# Editing a minibinder against phosphoglycerate mutase

The surface this binder covered was a patchwork of helices and loops, with aromatic side chains lying among charged and polar ones. It belongs to a 2,3-diphosphoglycerate-dependent phosphoglycerate mutase from Clostridiaceae. The binder, 67 residues long, met it with one helix, three strands and nearby loops.

Target sequence: MEIIFVRHGESEANLLELMYGSSDYGLTEKGKTQARKAGEILGSMGYQPDRIIVSSLKRTHETLESMGFSVDEAVRDSRLDERHLGDLEGLEFRHIHKEYPNLFKEWNEDWLHYKPGGGESHLEFQTRVRSFLTELLDTHKEGEKILAVCHGGTMKTIFSEIFQYEEEHFFTLEVYNCSLMRFRKGEKGLIFDALYNVDDFCQRTAKNS

Starting binder: SIKGVKYIASFLPQQVGGLRDKYQVRLTIEEDEDGKEYLVLRLSVRNEDNPDKWDVLLELPEEIPKR

The two are predicted to dock like this:
Amino acid sequence: MEIIFVRHGESEANLLELMYGSSDYGLTEKGKTQARKAGEILGSMGYQPDRIIVSSLKRTHETLESMGFSVDEAVRDSRLDERHLGDLEGLEFRHIHKEYPNLFKEWNEDWLHYKPGGGESHLEFQTRVRSFLTELLDTHKEGEKILAVCHGGTMKTIFSEIFQYEEEHFFTLEVYNCSLMRFRKGEKGLIFDALYNVDDFCQRTAKNS
Amino acid sequence: SIKGVKYIASFLPQQVGGLRDKYQVRLTIEEDEDGKEYLVLRLSVRNEDNPDKWDVLLELPEEIPKR
């Protein structure tokens, strides 16, 4: 079994600088272009998925369509949704500290169980992601090729579950819009064997002088 | 907690997405005048008038436990 995880393309909430998880923003034109490039990479690999999975959120559906696949052929799995942020949804990123001066202190006091009102805790998020991975590993067909379009937080959580990363390693993984991560099933679990990026997300080219 | 600060620092970059040329999340170890060590999360935005400068929007220090 092989699986490729893809983070959705740039969304309108990313462009508007908003906190979001469950809020159902669509892709920007740049996001659609990123997704088309991801589809080209997939095609150059000869990767023909036997099963296609998307989250319940529109931005993953639009990413899949822009990659050249039909969402009608995909299975929706809400366990792949981004962490639901509840009352934090739609908050402007640059205004967080002014609007909620105690937010990060409260979040830090119990990061695992901190739950924004109407949202989910990290433990709840982690639990549903683990449920997806457990089912995937228990029920996949021999030689099956899977494509899953999901979210940045979801992919970091998947990575943490597979590799049992220590806290220091959490900051060494960047998941850009339309990054593709390929895993193969080995005898002892999943093997991470490829990472592809479609855009240059460096803040700038290095200063030349 | 140290784990909480690290988790939040991992979460925030995903919210800024393709705007990394505008926002930074930094995690540093700093020492106060009493020799206490802190893990400090900073969220910054690039200054609109001077692109070589960063304005701190958020700072979350967490004391590192004694060994």
């Amino acid at each position: 079994m092989e699986i490729i995880f893809v983070r959705h393309g740039e969304s309108e909430a990313n462009l508007l600088e908003l906190m979001y998880g469950s809020s159902d923003y669509g892709l920007t034109e740049k996001g659609k272009t990123q997704a088309r490039k991801a589809g080209e990479i997939l095609g150059s690999m000869g990767y023909q998925p036997d099963r296609i999975i998307v989250s319940s959120l529109k931005r993953t559906h639009e990413t899949l369509e822009s990659m050249g696949f039909s969402v009608d052929e995909a299975v929706r799995d809400s366990r792949l949704d981004e962490r639901h942020l509840g009352d934090l949804e739609g908050l402007e990123f640059r205004h967080i500290h002014k609007e909620y001066p105690n937010l990060f202190k409260e979040w830090n006091e119990d990061w695992l169980h901190y739950k924004p009102g109407g949202g989910e805790s990290h433990l709840e998020f982690q639990t549903r992601v683990r449920s997806f991975l457990t089912e995937l590993l228990d029920t996949h067909k021999e030689g099956e090729k899977i494509l899953a379009v999901c979210h940045g937080g979801t992919m970091k959580t998947i990575f943490s579950e597979i590799f049992q990363y220590e806290e220091e390693h959490f900051f060494t993984l960047e998941v850009y819009n339309c990054s593709l991560m390929r895993f193969r099933k080995g005898e002892k679990g999943l093997i991470f064997d490829a990472l592809y990026n479609v855009d240059d997300f460096c803040q700038r080219t290095a200063k030349n002088s | 907690s140290i784990k909480g600060v690290k988790y939040i620092a991992s979460f925030l970059p995903q919210q800024v997405g393709g705007l990394r040329d505008k926002y930074q999340v930094r995690l540093t170890i700093e020492e106060d005048e009493d020799g206490k060590e802190y893990l400090v999360l900073r969220l910054s935005v690039r200054n609109e008038d001077n692109p070589d400068k960063w304005d701190v929007l958020l700072e979350l220090p967490e004391e590192i436990p004694k060994r």

All structures here were predicted, and every verdict on binding was computed from them rather than measured.

## Step 1: Q to N at position 14, L to I at position 60

This pair greatly weakened the predicted interaction. In the binder's helix, Q14 had hydrogen-bonded to target R7 and rested against G152 and K156. On the third strand, L60 had lain against target F104, K105 and N108. The variant could not be placed reliably, and either edit, however conservative, may have been responsible.

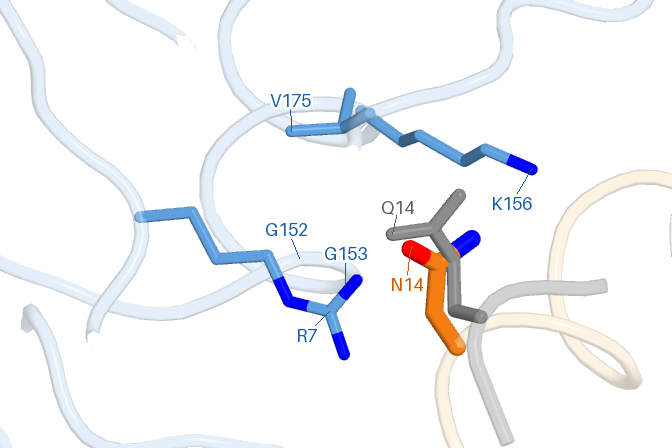
Q to N at position 14, with the old side chain gray, the new one orange, and target residues including R7, G152 and K156 blue. These views use one predicted model apiece and draw its polar contacts as dashes; the discussion ignores those that don't recur across predictions.

## Step 2: K to R at position 3, L to P at position 43

Predicted recognition was far poorer than in the running best, still the starting design. Binder K3 had leaned on target W111 and E167, and binder L43 on target F93. No trustworthy pose emerged. Proline removes a backbone hydrogen-bond donor and may have disturbed the second strand, but it was not tested alone.

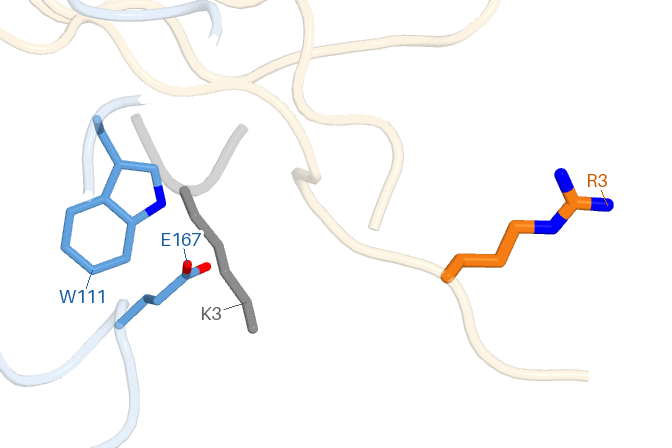
K to R at position 3, overlaid on the earlier pose beside target W111 and E167.

## Step 3: L to R at position 58

The outcome for modelled engagement was a large loss. On the binder's third strand, L58 had touched the ring of target F104. A long, charged arginine probably suited that nonpolar contact poorly, though the variant's placement was too uncertain to show how.

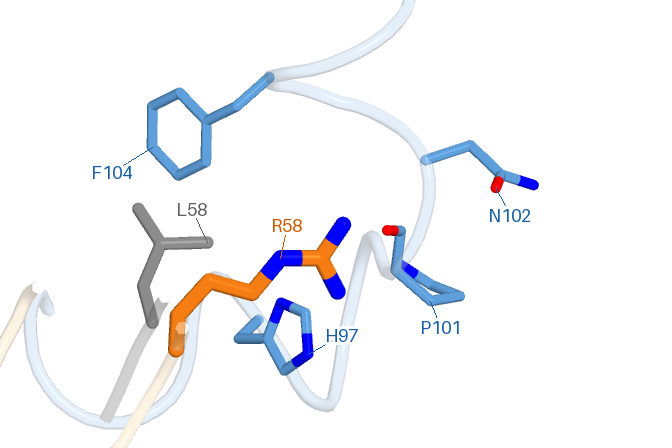
L to R at position 58, overlaid on the earlier pose near target H97, P101, N102 and F104.

## Step 4: D to N at position 21, L to A at position 58

Predicted affinity was far lower than for the running best. The binder's loop residue D21 had no consistent target partner, so suspicion falls on alanine being too short to reach target F104. That remains an inference, since the edits came together and gave no dependable pose.

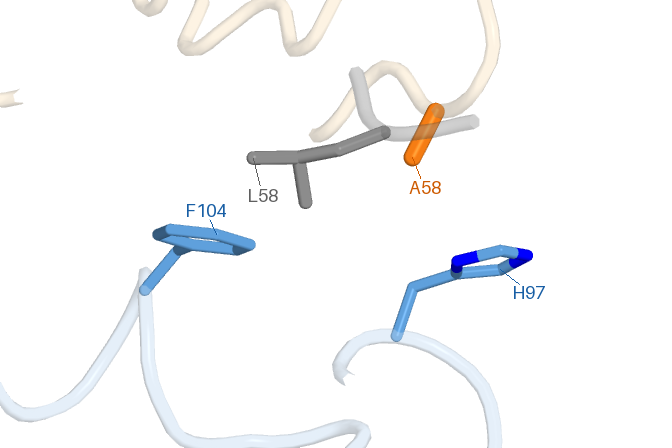
L to A at position 58, with target H97 and F104.

## Step 5: L to I at position 58, E to D at position 62

The effect on computed binding was a reduction. Binder I58 still met target F104, but further along the strand, D62 only grazed target N108, to which the longer E62 had hydrogen-bonded. Binder Q14 also lost its bond to target R7. The shorter acid is a plausible cause, though isoleucine may have contributed.

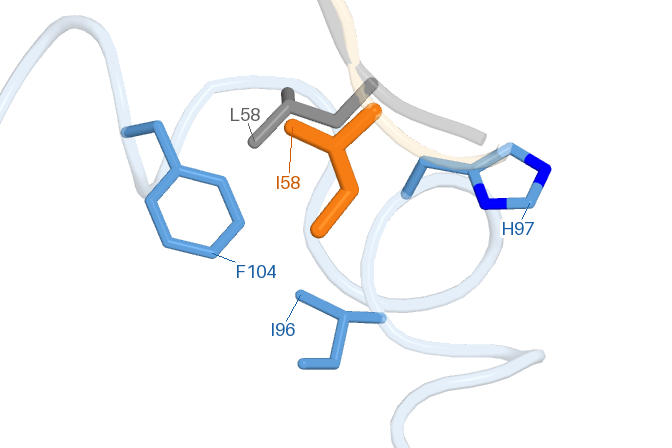
L to I at position 58, with target I96, H97 and F104.

## Step 6: G to K at position 4, Q to L at position 15

These helix edits sharply weakened the predicted interaction. Binder G4 had sat just within reach of target N108 and W111, while binder Q15 had hydrogen-bonded to the backbone of target Y20 and touched L85. Lysine may have crowded the first site, and leucine's side chain cannot form that bond. Without a reliable pose, neither explanation could be checked.

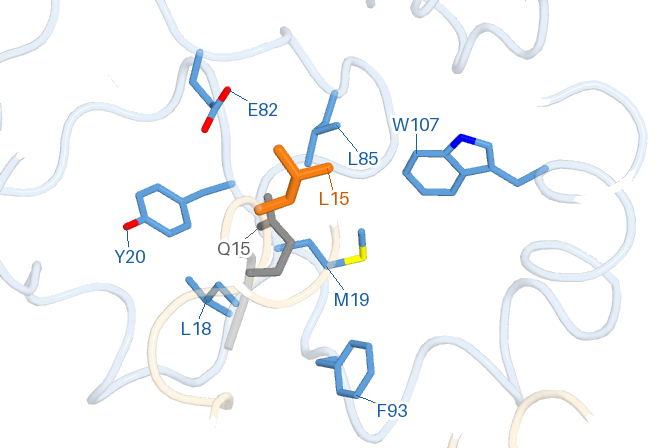
Q to L at position 15, with target residues including Y20, L85 and F93.

## Step 7: V to I at position 45

Predicted recognition was about equal to that of the running best. At this second-strand position, both side chains merely brushed target R94, so the extra carbon apparently added little. The starting design stayed in place.

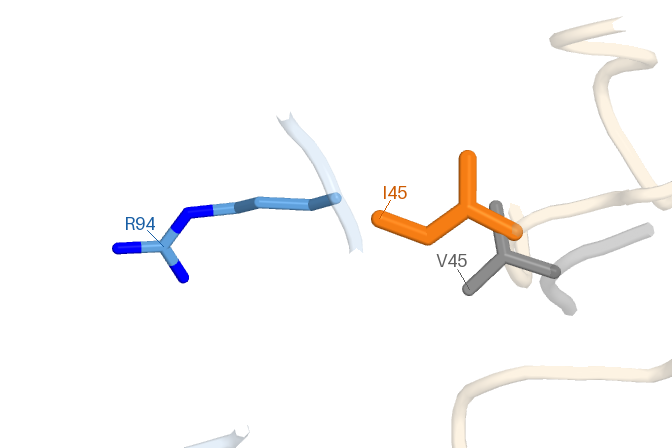
V to I at position 45, beside target R94.

## Step 8: K to L at position 6, L to V at position 58

The outcome for modelled engagement was an improvement. In the binder's helix, L6 gave up lysine's salt bridge to target E168 but lay against both E168 and F171. Binder V58 kept target F104 and added H97. Elsewhere, binder V45 settled against target F93 and R94, and binder F11 reached target K156, although binder S1 and S10 each lost a backbone hydrogen bond.

Better nonpolar packing may have outweighed the lost polar contacts, but neither edit can take the credit alone. Both were carried forward in the new running best.

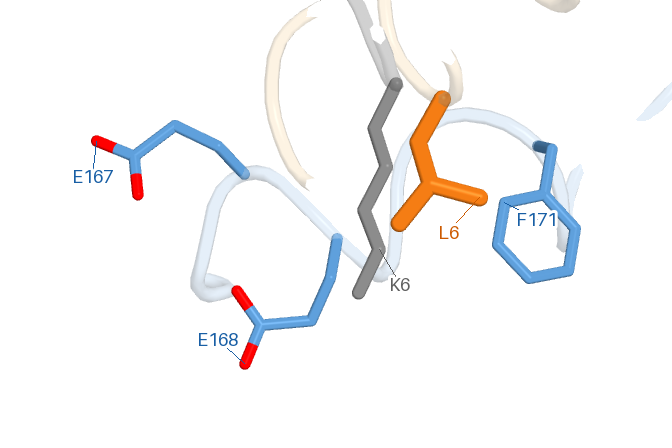
K to L at position 6, with target E167, E168 and F171.

## Step 9: S to I at position 1

Predicted affinity was lower than for the new running best. At the binder's tip, S1 had hydrogen-bonded with target N108, whereas isoleucine found no lasting partner. A small polar residue seemed to suit this end better, although contacts also shifted far from the edit.

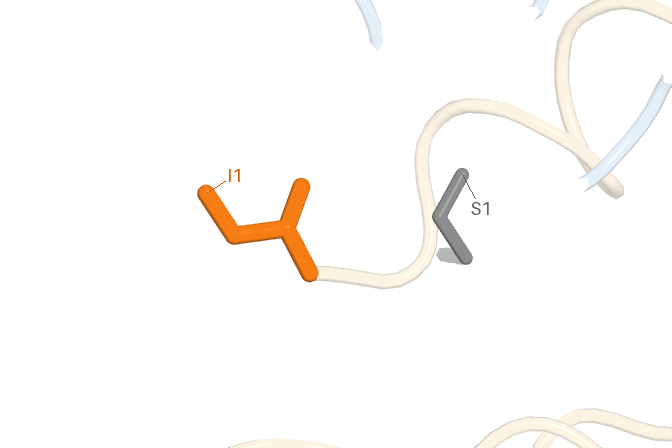
S to I at position 1, with the old binder overlaid on the new pose and no target residue near enough to draw.

## Step 10: Q to H at position 14, L to F at position 57

The effect on computed binding was a large reduction. Binder H14 hydrogen-bonded to target K156 in place of glutamine's bond to R7. On the third strand, F57 met target F93 and H97, where leucine had met R94. Meanwhile, binder L43 and V45 both lost their hold on target F93. The new phenyl ring may have displaced them, but its effect could not be separated from histidine's.

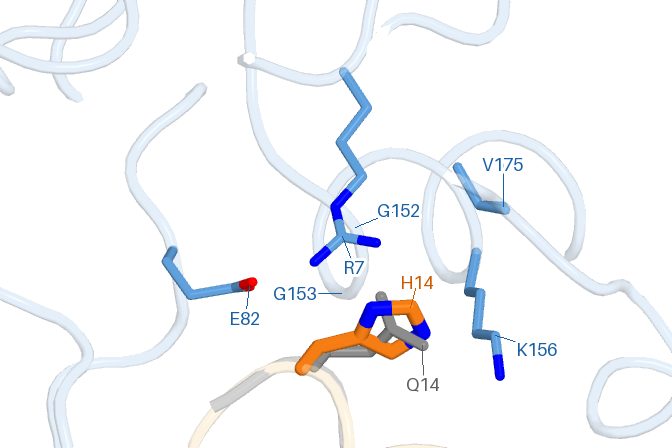
Q to H at position 14, with target residues including R7, G152, K156 and V175.

## Step 11: Y to L at position 7

This edit weakened the predicted interaction. From the binder's helix, Y7 had hydrogen-bonded to target R83 and H122 while nestling among W107, W111 and F170. Leucine kept the aromatic neighbours but lost both bonds, suggesting that this pocket rewards a polar tip as well as nonpolar bulk.

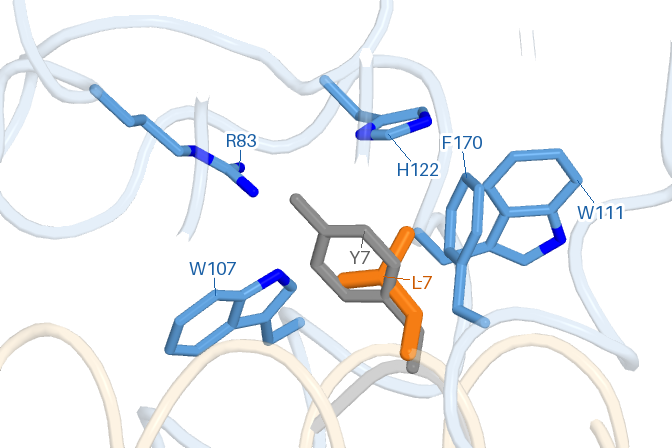
Y to L at position 7, with target R83, W107, W111, H122 and F170.

## Step 12: R to K at position 46, E to R at position 62

Predicted recognition was far poorer than in the running best. The backbone of binder R46, on the second strand, had hydrogen-bonded to target R94, and binder E62 to target N108. Both replacements only skimmed those partners, and binder L60 slipped off N108 too. The charge reversal was the more drastic change chemically, but either edit could have mattered.

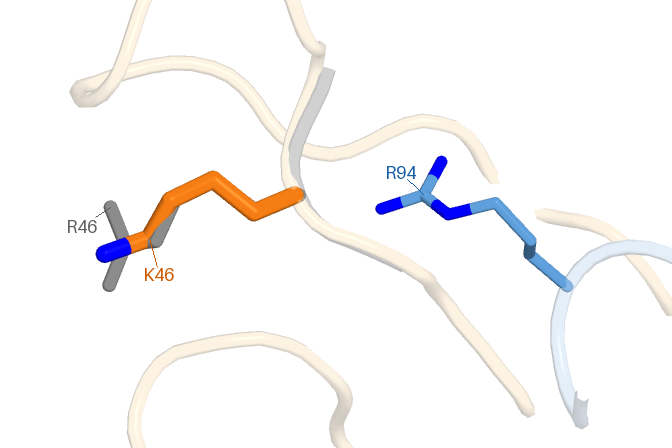
R to K at position 46, beside target R94.

## Step 13: K to I at position 22, R to I at position 26

The outcome for modelled engagement was a large loss. The binder's loop residue K22 had formed a salt bridge with target E17, while its first-strand R26 had no regular target contact. The variant had no convincing placement. Isoleucine cannot replace that charge pairing, and two new hydrophobic residues might also have unsettled the binder itself.

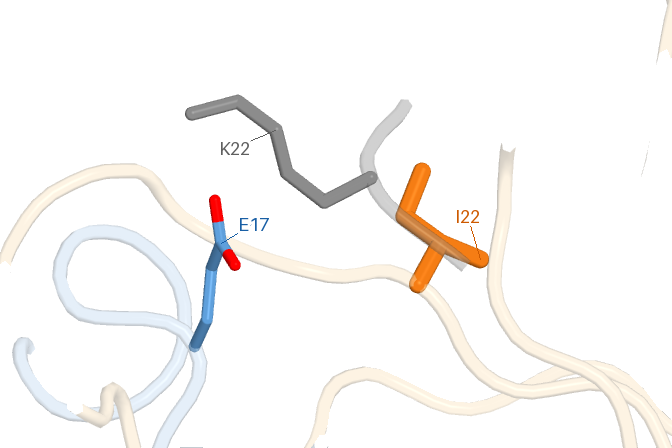
K to I at position 22, overlaid on the earlier pose beside target E17.

## Step 14: Y to T at position 7

Predicted affinity was lower than for the running best. Of tyrosine's target partners, binder T7 retained only W111. Threonine has a hydroxyl, but presumably on too short a side chain to reach target R83 and H122. As with leucine, the decline came with the loss of those hydrogen bonds.

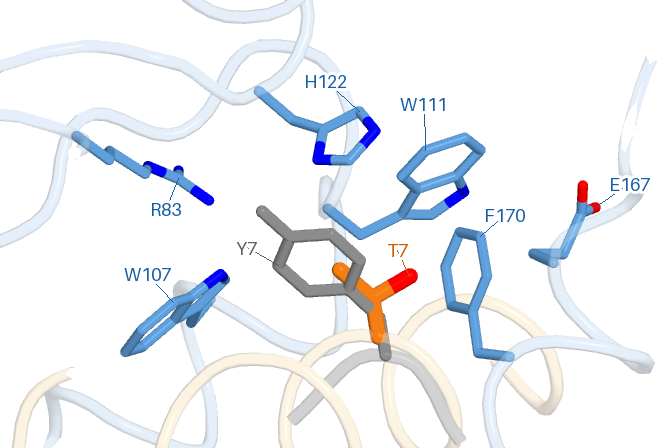
Y to T at position 7, with target residues including R83, W111 and H122.

## Step 15: P to R at position 13

The effect on computed binding was an improvement. Binder P13 had made no persistent target contact, and arginine only lightly touched target F171 and E174, which hardly explains the gain. Removing a proline may instead have let the helix sit better. Along it, binder I8 regained target F104 and binder F11 met target M19, though binder K3 lost a salt bridge to target E167. The edit was kept.

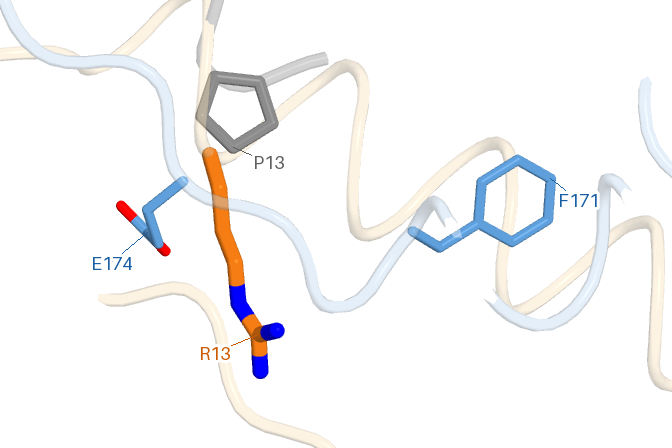
P to R at position 13, with target F171 and E174.

## The resulting design

The best design overall combined K to L at position 6, P to R at position 13 and L to V at position 58. Its predicted binding was far better than the starting design's, and its interface was modelled with confidence.

Final binder: SIKGVLYIASFLRQQVGGLRDKYQVRLTIEEDEDGKEYLVLRLSVRNEDNPDKWDVLVELPEEIPKR

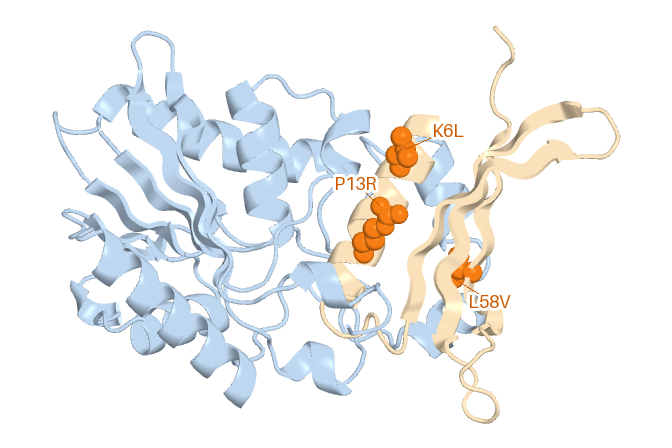
The final complex, with the target pale blue, the binder pale orange and the side chains changed from the start as orange spheres.

## What this target wants from a binder

The predictions favored a helix combining nonpolar packing with well-placed hydrogen bonds. The clearest case was binder Y7, long enough to reach target R83 and H122 through an aromatic pocket. Binder I8, F11, L12 and V16 covered target F93, F104 and W107, though they were never edited. The favored helix also had arginine rather than proline at 13 and, on evidence from paired edits only, leucine at 6 and glutamines at 14 and 15.

Beyond the helix, the predictions favored a modest hydrophobic side chain at binder position 58 against target F104, and serine at position 1 near target N108. Paired edits also pointed toward keeping binder K22 opposite target E17, and binder L60 and E62 beside target N108. The predictions argued against arginine at 58, isoleucine at 1, and leucine or threonine at 7, and less certainly against alanine at 58 or proline in the second strand.